Researcher: A tryptophan stands out among the methionines and acidic residues of this largely helical site. The target is annotated as "Zn-ribbon-containing, possibly RNA-binding protein and truncated derivatives", and its partner is a 75-residue minibinder.

Target: MRRRKNEMTVGEAVKEFIRWHGMEERVLQSMAEDAWQEEMGGFLKSYTERIYVKKRIMYVKLNSPALKEELSFGKSKIIAHLNEGIGEEFIQDLKFL

Starting binder: SKEEEVLRKENKIKWYEEMREKYIAFAKELQELAEELKEEGLDEESEAAIALKNFSIKMANKILKKIKKLKKQIQ

Folding the sequences together gives this model.
């Protein structure tokens, strides 16, 4: 991005900060999705149909109702484990679809 | 397949490298802004720019750790 030094303002810095915040969210979302694959192991990969993060909530579609029920009892530990893999407390909730 | 998985990780590494470069460039711009604001006597604004710079550097470092982890997975 080219910046005209003589005309940079606080308002321009604020606009860049807003754009940067959107970029940070996308990077953290990518890291959260990776954390599921890395921390939950290859066994769950075959049962995981879809993963995405929205508003700091991770949504995981599992194609096994039994696993969905079992993992729902351990949500807090799963969230803590995933956030450790991300390097910050990004995921606030986990929902199985 | 394993070959498709390696390609996906290589593409992700490239994306992370591009994002890291953007965070580093942004941190450099914020450092320059903070210095200009301090010369103008706008100390609170200068400190805010430094805080944003520090967030950008922290993010660049997290991305670097992720890049290294992904590279180990495909070696």
């Amino acid at each position: 991005m080219r910046r005209r030094k003589n005309e940079m303002t606080v308002g321009e810095a604020v606009k860049e900060f807003i754009r940067w915040h959107g970029m940070e969210e996308r990077v953290l979302q990518s890291m959260a999705e990776d954390a599921w694959q890395e921390e939950m192991g290859g066994f769950l990969k075959s049962y995981t149909e879809r993963i995405y993060v929205k508003k700091r909530i991770m949504y995981v579609k599992l194609n096994s109702p039994a696993l969905k029920e079992e993992l729902s009892f351990g949500k807090s530990k799963i969230i803590a484990h995933l956030n450790e893999g991300i390097g910050e407390e990004f995921i606030q909730d986990l929902k199985f679809l | 397949s394993k070959e498709e998985e390696v390609l996906r990780k290589e593409n992700k590494i490239k994306w992370y490298e591009e994002m890291r470069e953007k965070y580093i460039a942004f941190a450099k711009e914020l450092q320059e802004l903070a210095e200009e604001l301090k010369e103008e006597g706008l100390d609170e604004e200068s400190e805010a720019a430094i805080a944003l710079k520090n967030f950008s550097i922290k993010m660049a470092n997290k991305i670097l750790k992720k890049i290294k982890k992904l590279k180990k997975q495909i070696q």

Modeller: Every structure and binding effect we discuss is computed, not measured. Each variant is compared with its parent, the best design so far.

Researcher: Binder Phe26, in helix 1, rests against the target's Glu16 and Trp20. Can you tell me whether F26R improves affinity?

Modeller: Yes, predicted affinity improves. The arginine still lies against Trp20 and adds a salt bridge to Glu16. Its long stem and positive tip probably suit a ring beside an acid. F26R is carried forward.

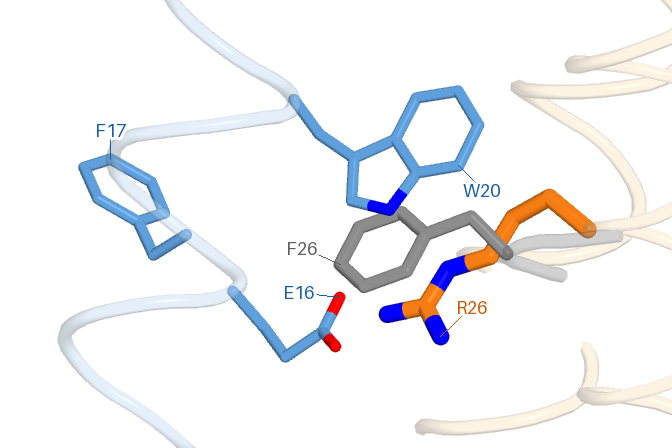
F26R, with the old side chain gray, the new one orange, and target Glu16, Phe17 and Trp20 blue. The close-ups each come from a single predicted structure, whose polar contacts are dashed; the text goes by what most predictions agree on, which may be fewer bonds.

Researcher: Binder Lys22 touches target Met23. Is K22Y worse at binding than the parent?

Modeller: Yes, it is predicted to be far worse. The binder cannot be placed on the target with confidence, so there are no contacts to explain why. Lys22 stays.

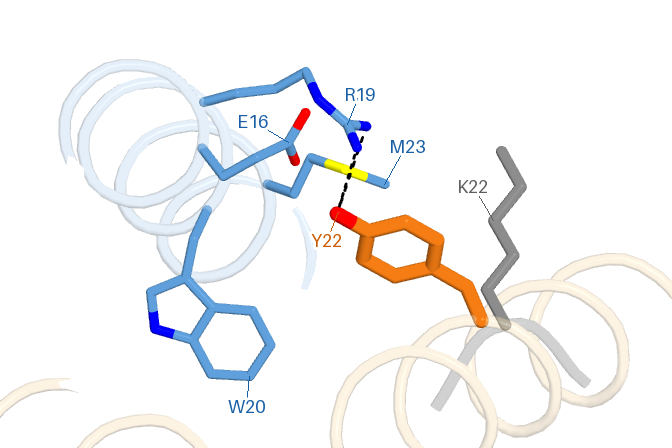
K22Y beside target Glu16, Arg19, Trp20 and Met23.

Researcher: In helix 2, binder Phe55 leans on target Glu24. With F55R, is binding tightened or loosened?

Modeller: Tightened, by the look of the prediction. Arg55 forms salt bridges with target Glu24 and Glu88, suggesting that this acidic patch prefers a positive charge to a hydrophobic ring. The parent now carries F26R/F55R.

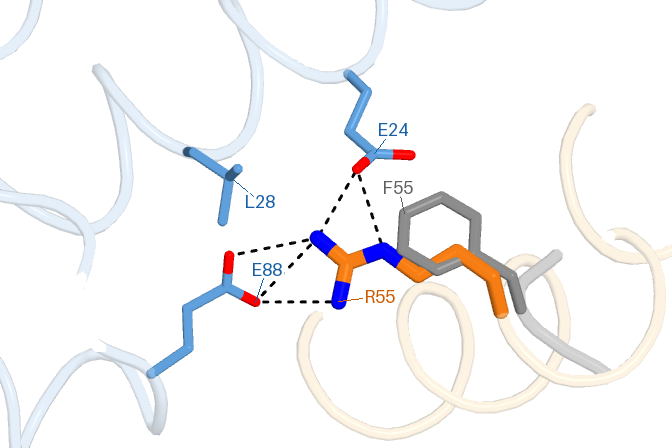
F55R beside target Glu24, Leu28 and Glu88.

Researcher: Binder Tyr23 sits against target Trp20, Met23 and Glu24. Would Y23F bind better or worse?

Modeller: Neither; it is predicted to be about the same. Phenylalanine meets the same residues, so the ring seems to matter more than the hydroxyl. The parent keeps tyrosine.

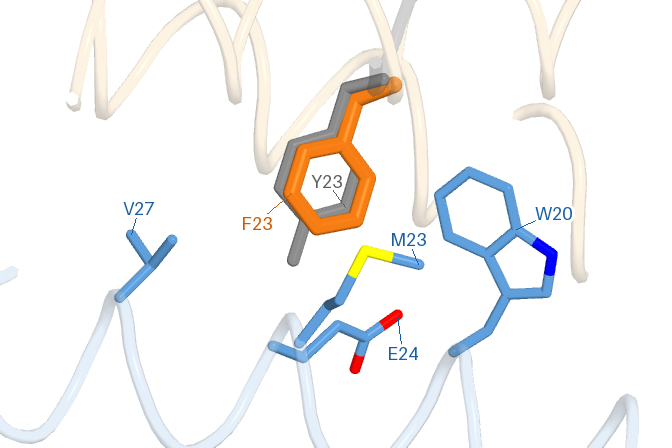
Y23F among target Trp20, Met23, Glu24 and Val27.

Researcher: Binder Met19 touches target Met23 and Val27, while binder Arg26 pairs with target Glu16 and lies on Trp20. Does M19W/R26W improve affinity?

Modeller: No, computed affinity drops sharply, and the parent stands. Both tryptophans keep the old packing partners, but the Glu16 salt bridge disappears. Lost charge or added bulk could be responsible, and neither substitution can be blamed alone.

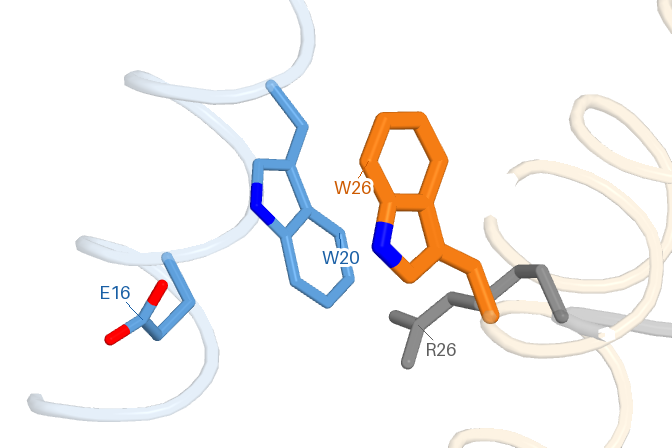
R26W beside target Glu16 and Trp20.

Researcher: Binder Glu5 forms a salt bridge with target Lys45, and binder Glu40 has no lasting target contact. Is E5L/E40P worse at binding?

Modeller: No, the predictions are comparable. Neither new residue steadily touches the target, so that bridge looks dispensable. Proline usually disturbs a helix, but it appears tolerated here. Neither substitution is kept.

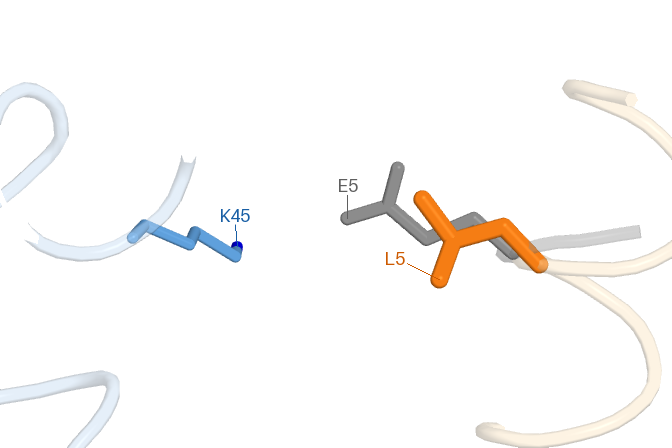
E5L beside target Lys45.

Researcher: Back to binder Lys22, against target Met23. Does K22I tighten or loosen binding?

Modeller: Seemingly neither, as modelled. Isoleucine touches target Trp20 as well as Met23, without evident benefit. The lysine's charge seems unnecessary, so losing it is unlikely to explain the tyrosine result. The parent is unchanged.

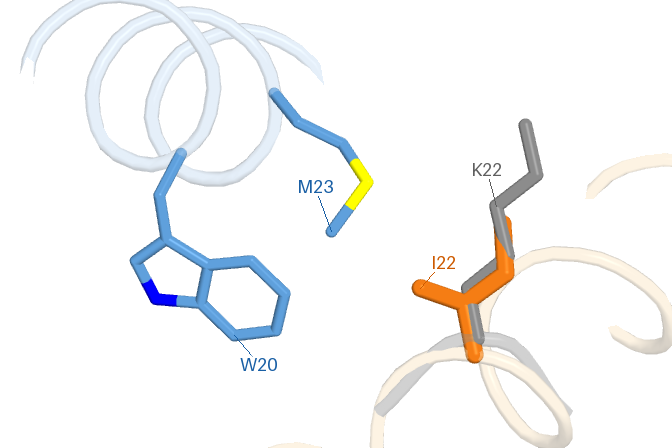
K22I beside target Trp20 and Met23.

Researcher: Binder Lys62 lies along target Met31 and Gly87 and pairs with Glu88. Would K62G bind better or worse?

Modeller: About the same, by prediction, so it is not adopted. Glycine only grazes Met31, and binder Arg26 loses its salt bridge. New hydrogen bonds may compensate, from binder Lys58 and Lys66 to the target backbone at Gly87 and Gly85, respectively.

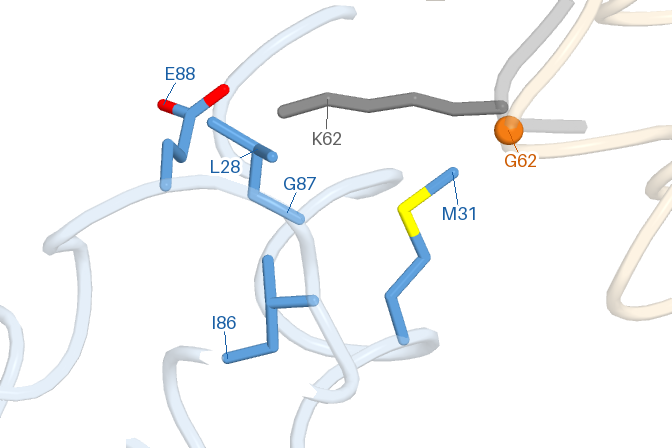
K62G near target Leu28, Met31, Ile86, Gly87 and Glu88.

Researcher: Binder Lys68 makes no persistent contact with the target. Can you say whether K68N improves affinity?

Modeller: Predicted affinity is steady. Asparagine makes no lasting contact either, as one would expect outside the interface. Lys68 remains.

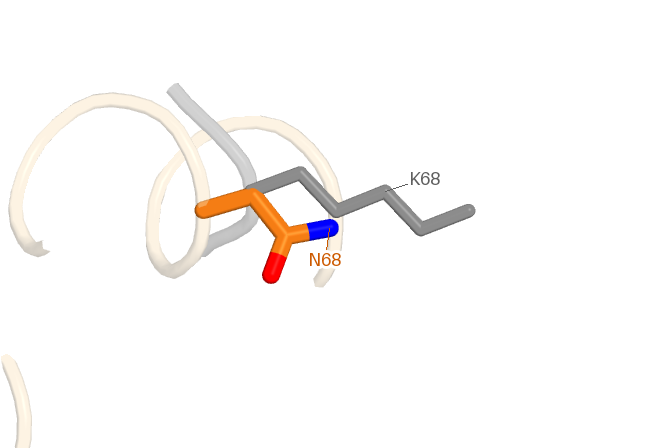
K68N, with no target residue near enough to draw.

Researcher: Binder Arg26 has its bridge to target Glu16 and its contact with Trp20. Is R26T worse at binding than the parent?

Modeller: Yes, worse in the prediction. Threonine merely brushes target Arg19 and Trp20, and the bridge is gone. A short, neutral side chain probably cannot replace arginine's reach and charge, so arginine stays.

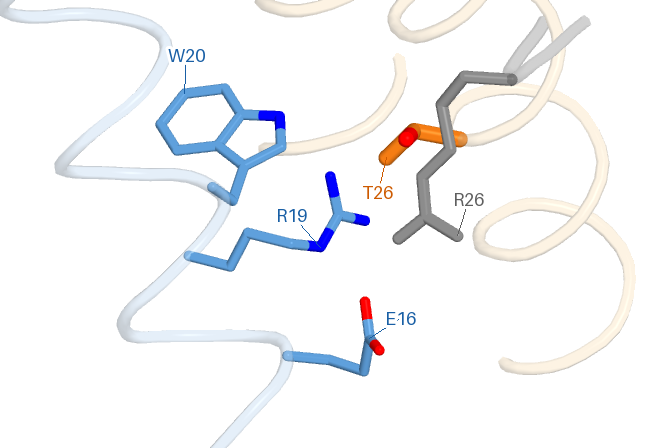
R26T near target Glu16, Arg19 and Trp20.

Researcher: Binder Trp15 covers the target's own Arg26, Val27 and Ser30, while the binder's Arg26 meets target Glu16 and Trp20. With W15Y/R26F, is binding tightened or loosened?

Modeller: Loosened, going by the prediction. Tyr15 hardly reaches the tryptophan's partners. Phe26 contacts target Arg19, Trp20 and Met23 but cannot form a salt bridge. Undoing F26R plausibly costs something, though the smaller ring at position 15 may too. Neither is kept.

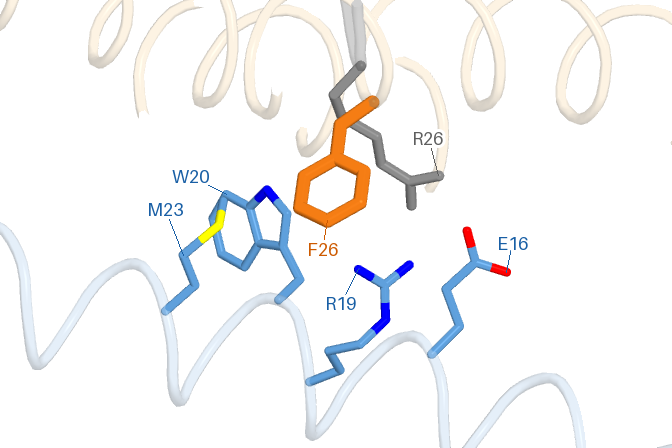
R26F near target Glu16, Arg19, Trp20 and Met23.

Researcher: Would R26V, replacing that same binder arginine on target Glu16 and Trp20, bind better or worse?

Modeller: Worse than the parent, as computed. Valine only skims Trp20 and offers Glu16 no charge. Its resemblance to threonine suggests that a short, branched side chain is insufficient here by itself. The parent stands.

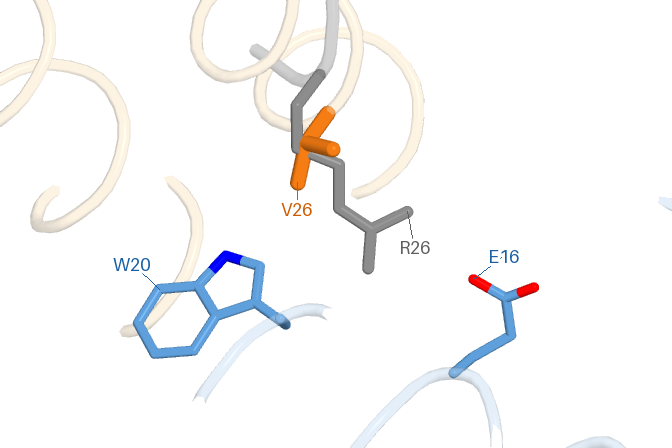
R26V near target Glu16 and Trp20.

Researcher: Binder Glu5 pairs with target Lys45. Does E5Y improve affinity?

Modeller: No, modelled affinity holds level. Tyrosine makes only glancing contact with Lys45, again suggesting that this salt bridge contributes little. Glu5 stays.

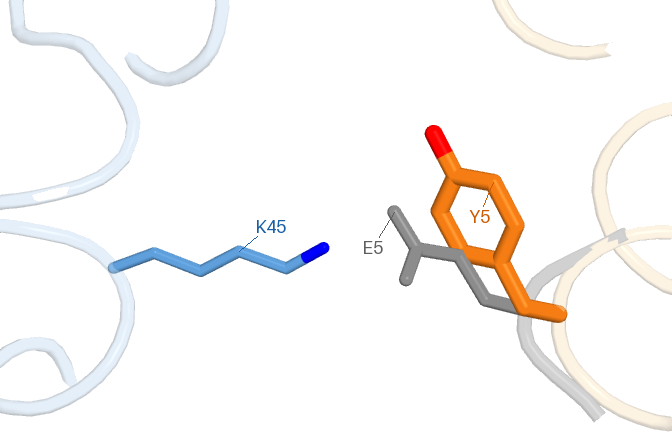
E5Y beside target Lys45.

Researcher: Binder Arg55 bridges target Glu24 and Glu88. Is R55L worse at binding?

Modeller: Yes, far worse by prediction. The binder shifts, and leucine settles against target Phe17. Binder Met59 loses target Val27 and Leu28, and binder Ile63 loses target Met31. The arginine's salt bridges probably help hold helix 2 in place, and it is retained.

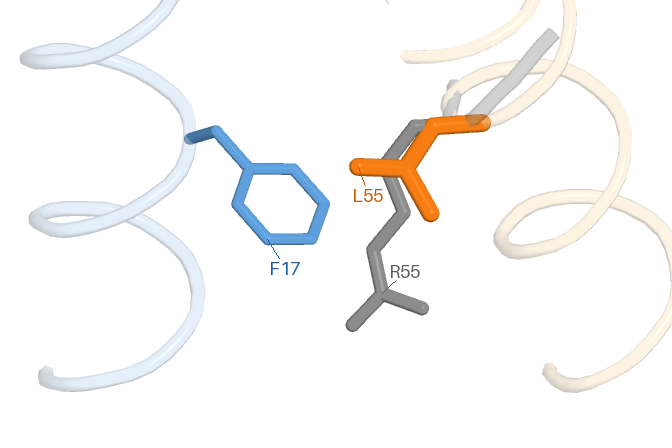
R55L near target Phe17, with the old binder laid onto the new pose.

Researcher: Binder Glu40 has no steady target partner, while binder Lys66 touches target Met31 and pairs with Glu38. Does E40D/K66T tighten or loosen binding?

Modeller: Apparently neither, in the prediction. Asp40 also lacks a steady partner, and Thr66 rests on target Asp34. Binder Lys69 loses its bridge to Glu38, while binder Gln73 gains a hydrogen bond there, perhaps offsetting the losses. The parent is unchanged.

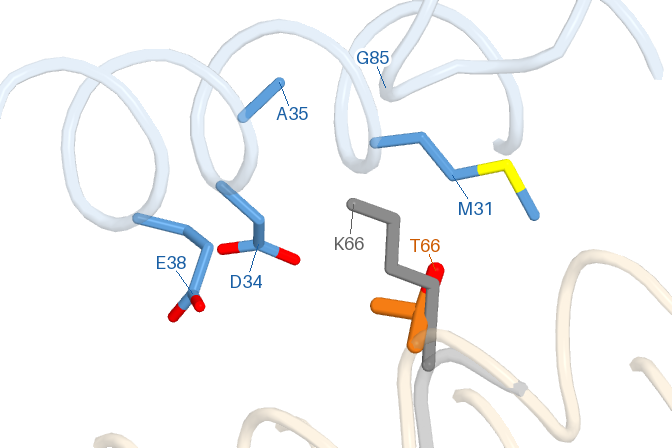
K66T near target Met31, Asp34, Ala35, Glu38 and Gly85.

Researcher: Binder Tyr23 contacts target Trp20, Met23 and Glu24, and binder Arg26 meets target Glu16 and Trp20. Would Y23W/R26V bind better or worse?

Modeller: Neither; expected binding is about the same. Trp23 keeps the tyrosine's partners and adds target Val27, Val26 touches target Met23, and binder Glu29 gains a salt bridge to target Arg19. Since R26V alone fares worse, the larger ring appears to compensate. The pair is not carried forward.

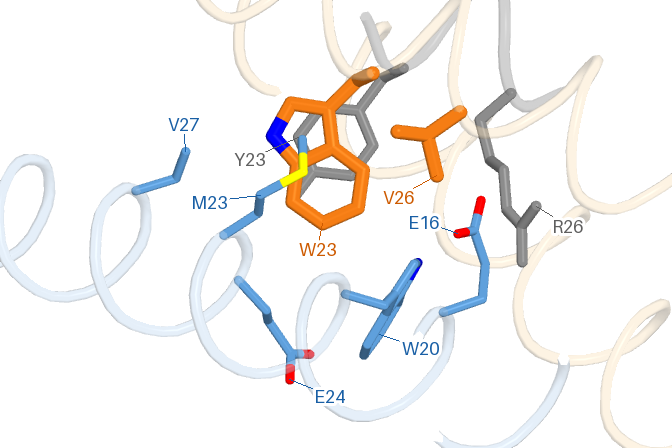
Y23W/R26V among target Glu16, Trp20, Met23, Glu24 and Val27.

Researcher: Binder Arg55 pairs with target Glu24 and Glu88, and binder Met59 lies across target Glu24, Val27 and Leu28. Does R55N/M59V improve affinity?

Modeller: No, predicted affinity falls steeply. Asn55 scarcely reaches Glu24, and Val59 keeps only Glu24 of the methionine's partners. Lost salt bridges and lost hydrophobic packing may both contribute, but their shares cannot be separated. The parent stands.

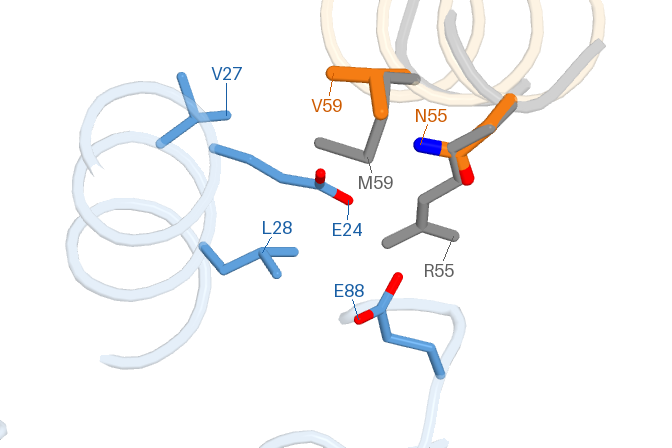
R55N/M59V near target Glu24, Val27, Leu28 and Glu88.

Researcher: Binder Lys62 touches target Met31 and Gly87 and bridges to Glu88, while binder Lys66 touches target Met31 and bridges to Glu38. With K62L/K66Q, is binding tightened or loosened?

Modeller: Tightened, according to the prediction. Leu62 keeps the packing against Met31 and Gly87. Gln66 lies against target Met31 and Asp34 and hydrogen-bonds to Asp34 and Glu38. Binder Lys69 and Gln73 add hydrogen bonds to the target's Gly85 backbone and Glu38, respectively. Leucine may suit the methionine and the amide the acids, though neither substitution can be credited alone. Both are kept.

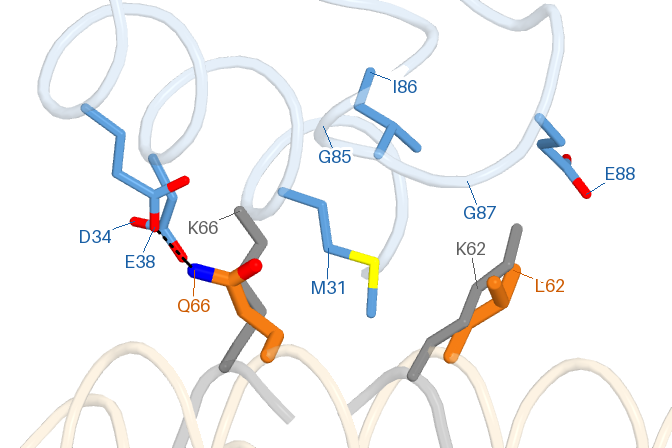
K62L/K66Q near target Met31, Asp34, Glu38 and Gly85 through Glu88.

Researcher: Which design is best overall?

Modeller: The one carrying F26R/F55R/K62L/K66Q, which has a confidently modelled interface and is predicted to bind far better than the start.

Its sequence: SKEEEVLRKENKIKWYEEMREKYIARAKELQELAEELKEEGLDEESEAAIALKNRSIKMANLILKQIKKLKKQIQ

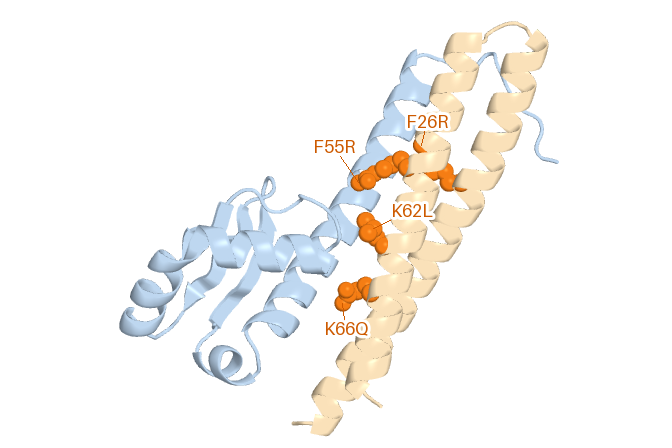
The final complex, with the target pale blue, the binder pale orange, and side chains that differ from the start as orange spheres.

Researcher: What does this target want from a binder?

Modeller: The predictions favor hydrophobic packing along the target's Trp20, Met23, Val27, Leu28 and Met31, with charged or polar partners for the nearby acids. Binder position 55 favors arginine, reaching target Glu24 and Glu88. So does binder position 26, beside target Glu16 and Trp20, although its salt bridge is not indispensable in every variant.

On the binder, position 23 accommodates an aromatic ring, and leucine at 62 with glutamine at 66 is favored as a pair. Its Trp15, Met19, Met59 and Ile63 supply further packing, and its Lys12 and Tyr16 make polar contacts with target Ser30 and Asp34, but no variant isolates their contributions. Binder positions 5, 40 and 68 seem indifferent to the substitutions tried.

The predictions argue against tyrosine at binder position 22, leucine at 55, and short side chains at 26 without compensation nearby. They also disfavor enlarging 19 and 26 together to tryptophan, shortening 55 and 59 together, and combining tyrosine at 15 with phenylalanine at 26.